Side-chain swaps in a minibinder against an EscE/YscE/SsaE family co-chaperone

The surface covered by this binder was mostly helical, with a patch of alanines and larger hydrophobic residues bordered by polar and charged side chains. It belonged to an EscE/YscE/SsaE family type III secretion system needle protein co-chaperone from Vibrionaceae.

Target sequence: MTNLEKLLQSESGQEHKEAVLLKFKQAQSTVKRQLDLGCSPREYQSLLEQHKAYQAALAVIETIKYNK

Starting minibinder, 91 residues: SIRRLIRLQRELLRAMRQLAANAGDGDDEELDILELLFAASMILRRQIKAQVAEDDPDAEELEEAEEMEEQMERYYRRIRRAIRRKRRRRN

Predicted structure:
Amino acid sequence: MTNLEKLLQSESGQEHKEAVLLKFKQAQSTVKRQLDLGCSPREYQSLLEQHKAYQAALAVIETIKYNK
Amino acid sequence: SIRRLIRLQRELLRAMRQLAANAGDGDDEELDILELLFAASMILRRQIKAQVAEDDPDAEELEEAEEMEEQMERYYRRIRRAIRRKRRRRN
Repeated sequence: MTNLEKLLQSESGQEHKEAVLLKFKQAQSTVKRQLDLGCSPREYQSLLEQHKAYQAALAVIETIKYNK
Repeated sequence: SIRRLIRLQRELLRAMRQLAANAGDGDDEELDILELLFAASMILRRQIKAQVAEDDPDAEELEEAEEMEEQMERYYRRIRRAIRRKRRRRN
């Protein structure tokens, strides 16, 4: 069991879930800002894959069941 | 459903593979995100395993999930090593 999994299943798991979601959303905002500022085609592809990764991770975090 | 979970795992693996190809440009914040991404993949593998055991313990999806997690671990270690190498150069 990972540290993240233990944290999200703890008594305060909802708060930790929201903190993790915020971190990914902040990372996505940084990626979008870099795209808006302009980048090489290679950087563009890398930034798009990072964005996709953050979205996939968010979806996974949404699948975690919280025991109350 | 297990098919949805496998689809998510494939998206994570594809993304990790791409990040590994561009490794070395990260900082501490990127390392934190990498750690969260890998933790998410391990959580997803555990959920797939639990779902397979409940629905169909002989399902091929368990082997696929195990292989994808092994690949993700290899990419994760490569990316982490590259980020930490960059941090040490700043010292």

All structures and binding outcomes here were computed, not measured. A script chose the swaps and applied them to the best design so far, which I call the template.

1. Predicted affinity for the target after E11H improved greatly. In the binder's first helix, Glu11 had only grazed target Ala56, whereas His11 rested against target Lys52. The ring may have offered the lysine's long hydrocarbon stem a better packing surface. This design became the template.

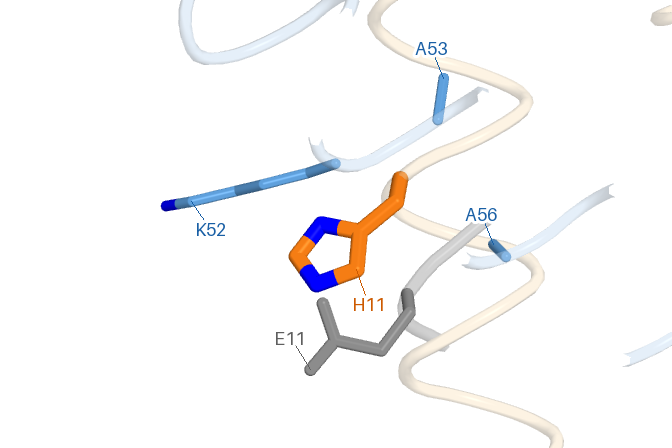
E11H, with the old side chain in gray, the new one in orange, and target Lys52, Ala53 and Ala56 in blue. These views use one predicted model apiece and draw its polar contacts as dashes; the discussion ignores those that don't recur across predictions.

2. The modelled interface after E29L and R46Q was plausibly far less stable. Leu29, in a binder loop, found new contacts with target Gln50 and Tyr54. In the second helix, Gln46 still touched target Glu5 but lacked arginine's salt bridge to it. I suspected the lost charge pair, though neither swap was tested alone. Both were dropped.

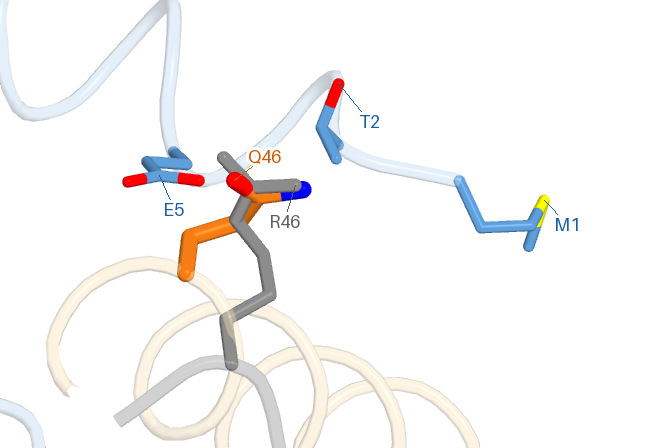
R46Q beside target Met1, Thr2 and Glu5.

3. When R4T and L37I were introduced, the predicted complex was weaker, and the template stood. Binder position 4 had little target contact to lose. Leu37, in the second helix, had reached target Phe24, Ala53 and Tyr54, while Ile37 kept only Phe24. Isoleucine branches closer to the backbone, which may have suited this spot poorly.

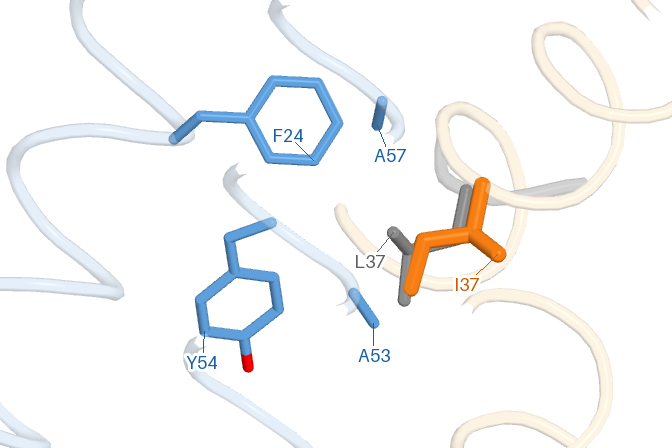
L37I among target Phe24, Ala53, Tyr54 and Ala57.

4. My read on Q18V was probably no real difference in predicted affinity. Gln18, in the binder's first helix, had hydrogen-bonded to target Ser46. Valine kept the packing without the bond, suggesting that the bond added little. The swap was not kept.

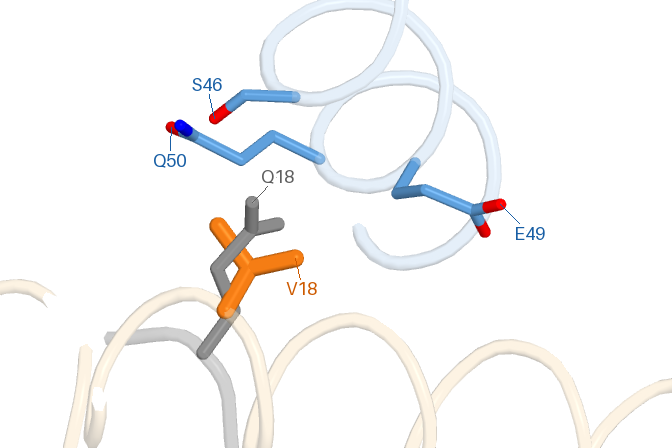
Q18V near target Ser46, Glu49 and Gln50.

5. Computed affinity after L12F and A15G improved. Binder Leu12 had covered target Ala53, Ala56 and Ala57; Phe12 gave up Ala53 and reached Val60. Gly15, like the alanine before it, made only glancing contact, but binder Gln18 gained a hydrogen bond to target Glu49, and binder Leu19 met target Gln50. A broad ring with a smaller neighbour may have let the first helix settle better. Both swaps entered the template, their contributions unseparated.

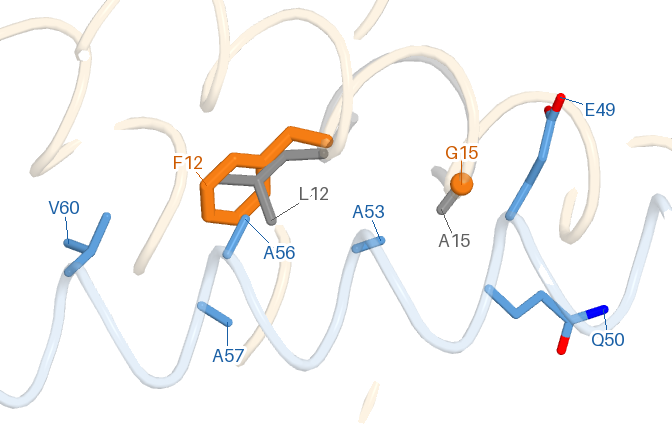
L12F and A15G facing target Glu49, Gln50, Ala53, Ala56, Ala57 and Val60.

6. After L36M and A39L, the predicted interface was plausibly much less stable. Both second-helix positions kept their target partners: Val20, Lys23 and Phe24 for Met36, and Leu4 for Leu39. Nearby, binder Ile33 traded target Phe24 for Tyr54, and binder Ala40 lost target Ala57. The altered bulk perhaps shifted the helix, and the pair was discarded.

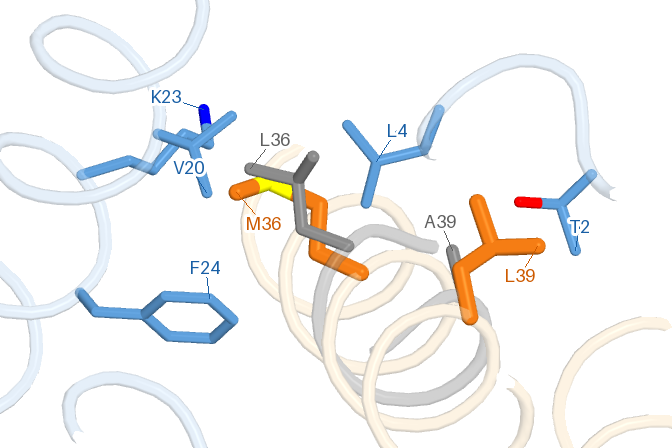
L36M and A39L with target Leu4, Val20, Lys23 and Phe24.

7. When Q18V was introduced into the newer template, predicted binding was essentially no different. Valine gave up hydrogen bonds to target Ser46 and Glu49 but lay against both, and against Gln50. Packing apparently served about as well as polar bonding here. The binder kept Gln18.

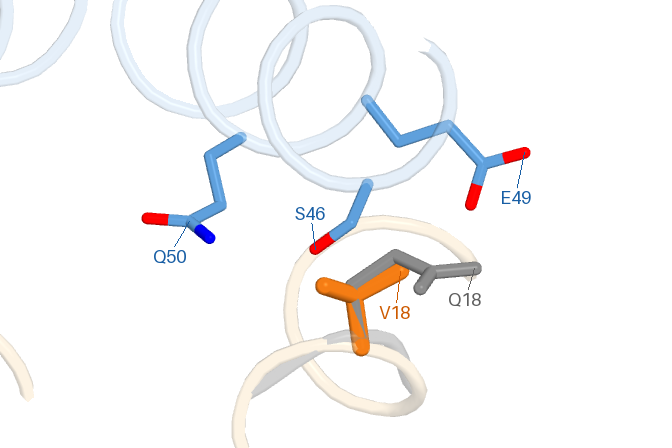
Q18V alongside target Ser46, Glu49 and Gln50.

8. I read L19F with Q47S as probably a large loss in predicted affinity. Binder Phe19 kept target Gln50 and added Tyr54. In the second helix, the short Ser47 lost glutamine's hydrogen bond to target Thr63, and binder Asp32 lost its salt bridge to target Lys23. These losses may have outweighed the extra aromatic contact. Neither swap was retained.

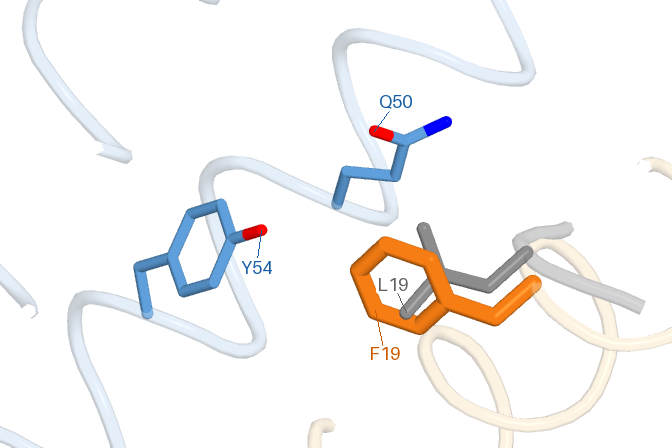
L19F next to target Gln50 and Tyr54.

9. Expected affinity after N22K was about unchanged, so the template stayed. Asparagine and lysine alike only brushed target Ser46 and Gln50, so this first-helix position probably lay too far out for the added charge to matter.

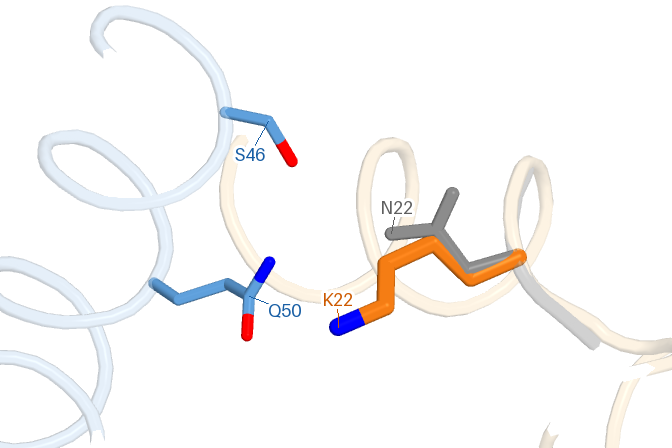
N22K near target Ser46 and Gln50.

10. With L37W and A39W, the interface was predicted to be far less stable, and both were rejected. Binder Leu37 had sat against target Phe24, Ala53 and Tyr54, and binder Ala39 against target Leu4. The new complex could not be modelled reliably, so crowding by the large indole rings remained a guess.

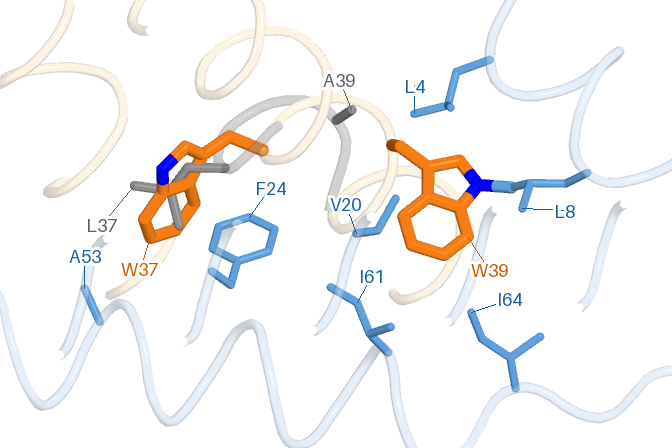
L37W and A39W with target Leu4, Val20, Phe24, Ala53 and Ile61.

11. When R4E and F12M went in, the modelled complex was about as tight as before. Binder position 4 made no lasting target contact with either charge. Met12 covered target Ala56, Ala57 and Val60 just as phenylalanine had, suggesting that hydrophobic reach mattered more than aromaticity. The template was left alone.

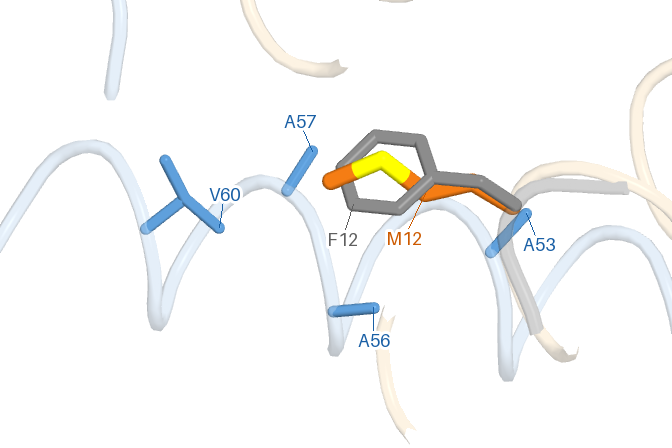
F12M over target Ala53, Ala56, Ala57 and Val60.

12. My read on A40M was probably a loss in computed affinity. In the binder's second helix, Ala40 had touched only target Ala57, while methionine also reached Leu4, Phe24, Val60 and Ile61. However, binder Leu36 lost target Val20, and binder Ile43 lost target Val60. The longer side chain may have acted as a wedge, gaining contacts at its neighbours' expense. Alanine stayed.

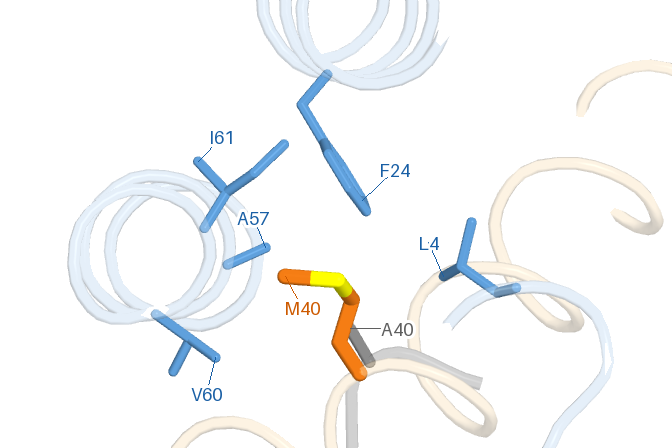
A40M among target Leu4, Phe24, Ala57, Val60 and Ile61.

13. Predicted affinity after Q18N and Q47N was sharply reduced, and neither was kept. Each swap shortened an amide side chain by one carbon. Binder Asn18 still hydrogen-bonded to target Ser46 but lost Glu49, while binder Asn47 only skimmed target Thr63. Since position 18 had tolerated valine, the missing Thr63 bond seemed the likelier cause.

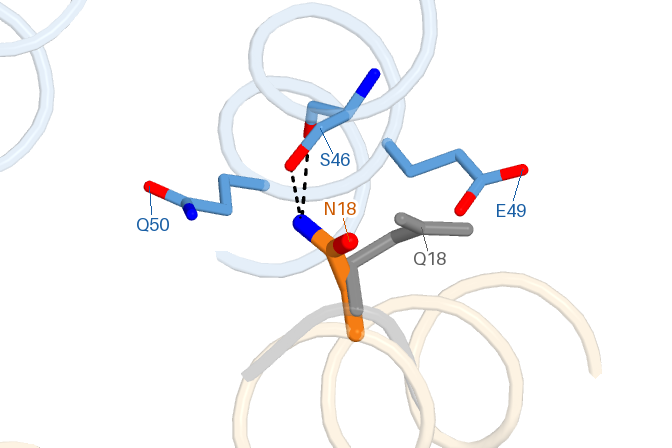
Q18N beside target Ser46, Glu49 and Gln50.

14. The modelled interface after L34Y was plausibly more stable. Leu34, in the binder's second helix, had made no consistent target contact, and tyrosine only grazed target Tyr54. So faint a contact did not explain the gain. Tyr34 joined the template.

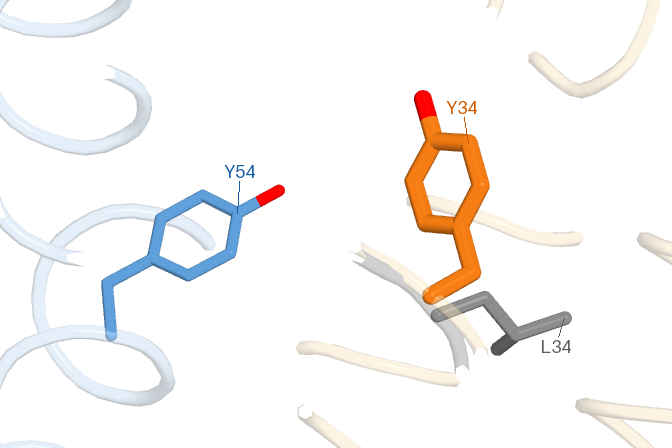
L34Y near target Tyr54.

15. When F12M and R46H were introduced, the predicted complex was weaker. Binder Met12 again preserved phenylalanine's contacts. Binder His46 touched target Met1 but, being shorter than arginine and mostly neutral, made no salt bridge to target Glu5. Given trial 11, I suspected R46H more. Both were set aside.

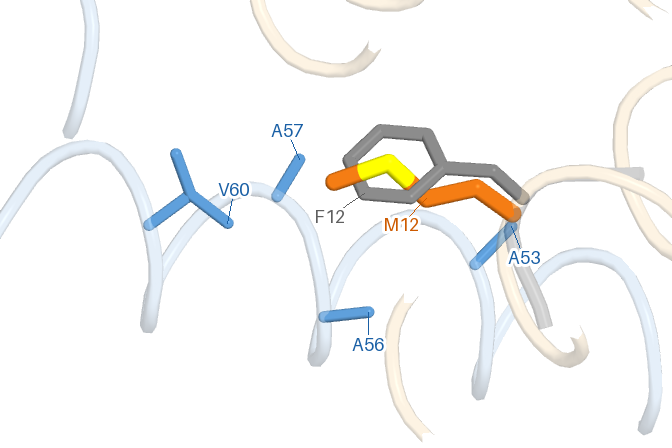
F12M facing target Ala53, Ala56, Ala57 and Val60.

16. I read L8I with R46M as probably a large loss in expected affinity. In the binder's first helix, Ile8 met target Ala56 as leucine had, while the uncharged binder Met46 lost hold of target Glu5 altogether. That pointed to the salt bridge again, without clearing L8I. The template stood.

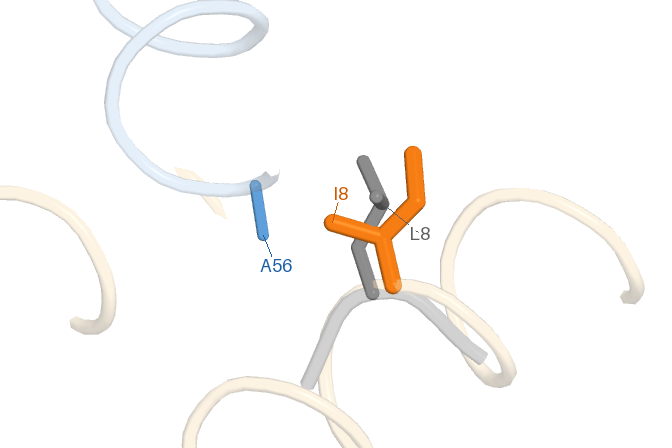
L8I beside target Ala56.

17. Computed affinity after F38Y was reduced. Phe38, in the binder's second helix, had leaned on target Met1, and tyrosine kept no stable target contact. Its added hydroxyl may have been a poor match for the nonpolar methionine, and phenylalanine was retained.

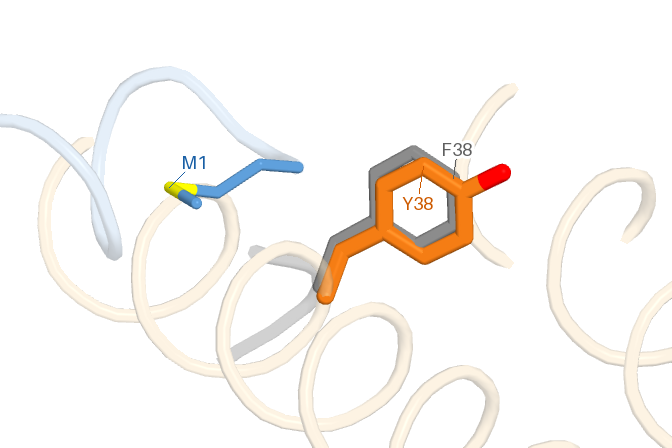
F38Y near target Met1.

The best design came from trial 14 and carried E11H, L12F, A15G and L34Y. Its interface was modelled with confidence, and its predicted binding was far better than the starting design's.

Final sequence: SIRRLIRLQRHFLRGMRQLAANAGDGDDEELDIYELLFAASMILRRQIKAQVAEDDPDAEELEEAEEMEEQMERYYRRIRRAIRRKRRRRN

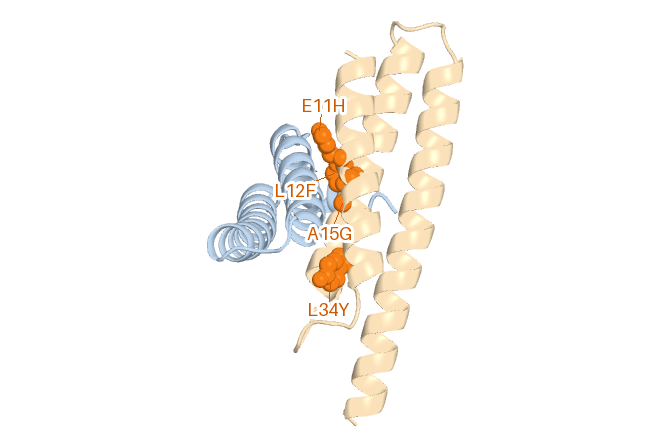
The final complex, with the target in pale blue, the binder in pale orange, and side chains that differ from the start as orange spheres.

On the binder's first helix, the predictions favored His11 against target Lys52 and a long hydrophobic residue at position 12 spanning target Ala56, Ala57 and Val60, accompanied by Gly15. Binder positions 18 and 22 tolerated valine and lysine, respectively.

On the second helix, they favored Leu36 and Leu37 around target Phe24, Phe38 against target Met1, tyrosine at 34, and small residues at 40 and probably 39. Binder Ile33, Ile43 and Leu44 also lined the interface but were never varied. Long polar side chains appeared to secure it, with Arg46 pairing with target Glu5 and Gln47 bonding to target Thr63. Every trial that replaced either lowered predicted binding, though always alongside a second swap. The changes to avoid, by these predictions, were breaking those polar links and adding bulk where the second helix already lay close to the target.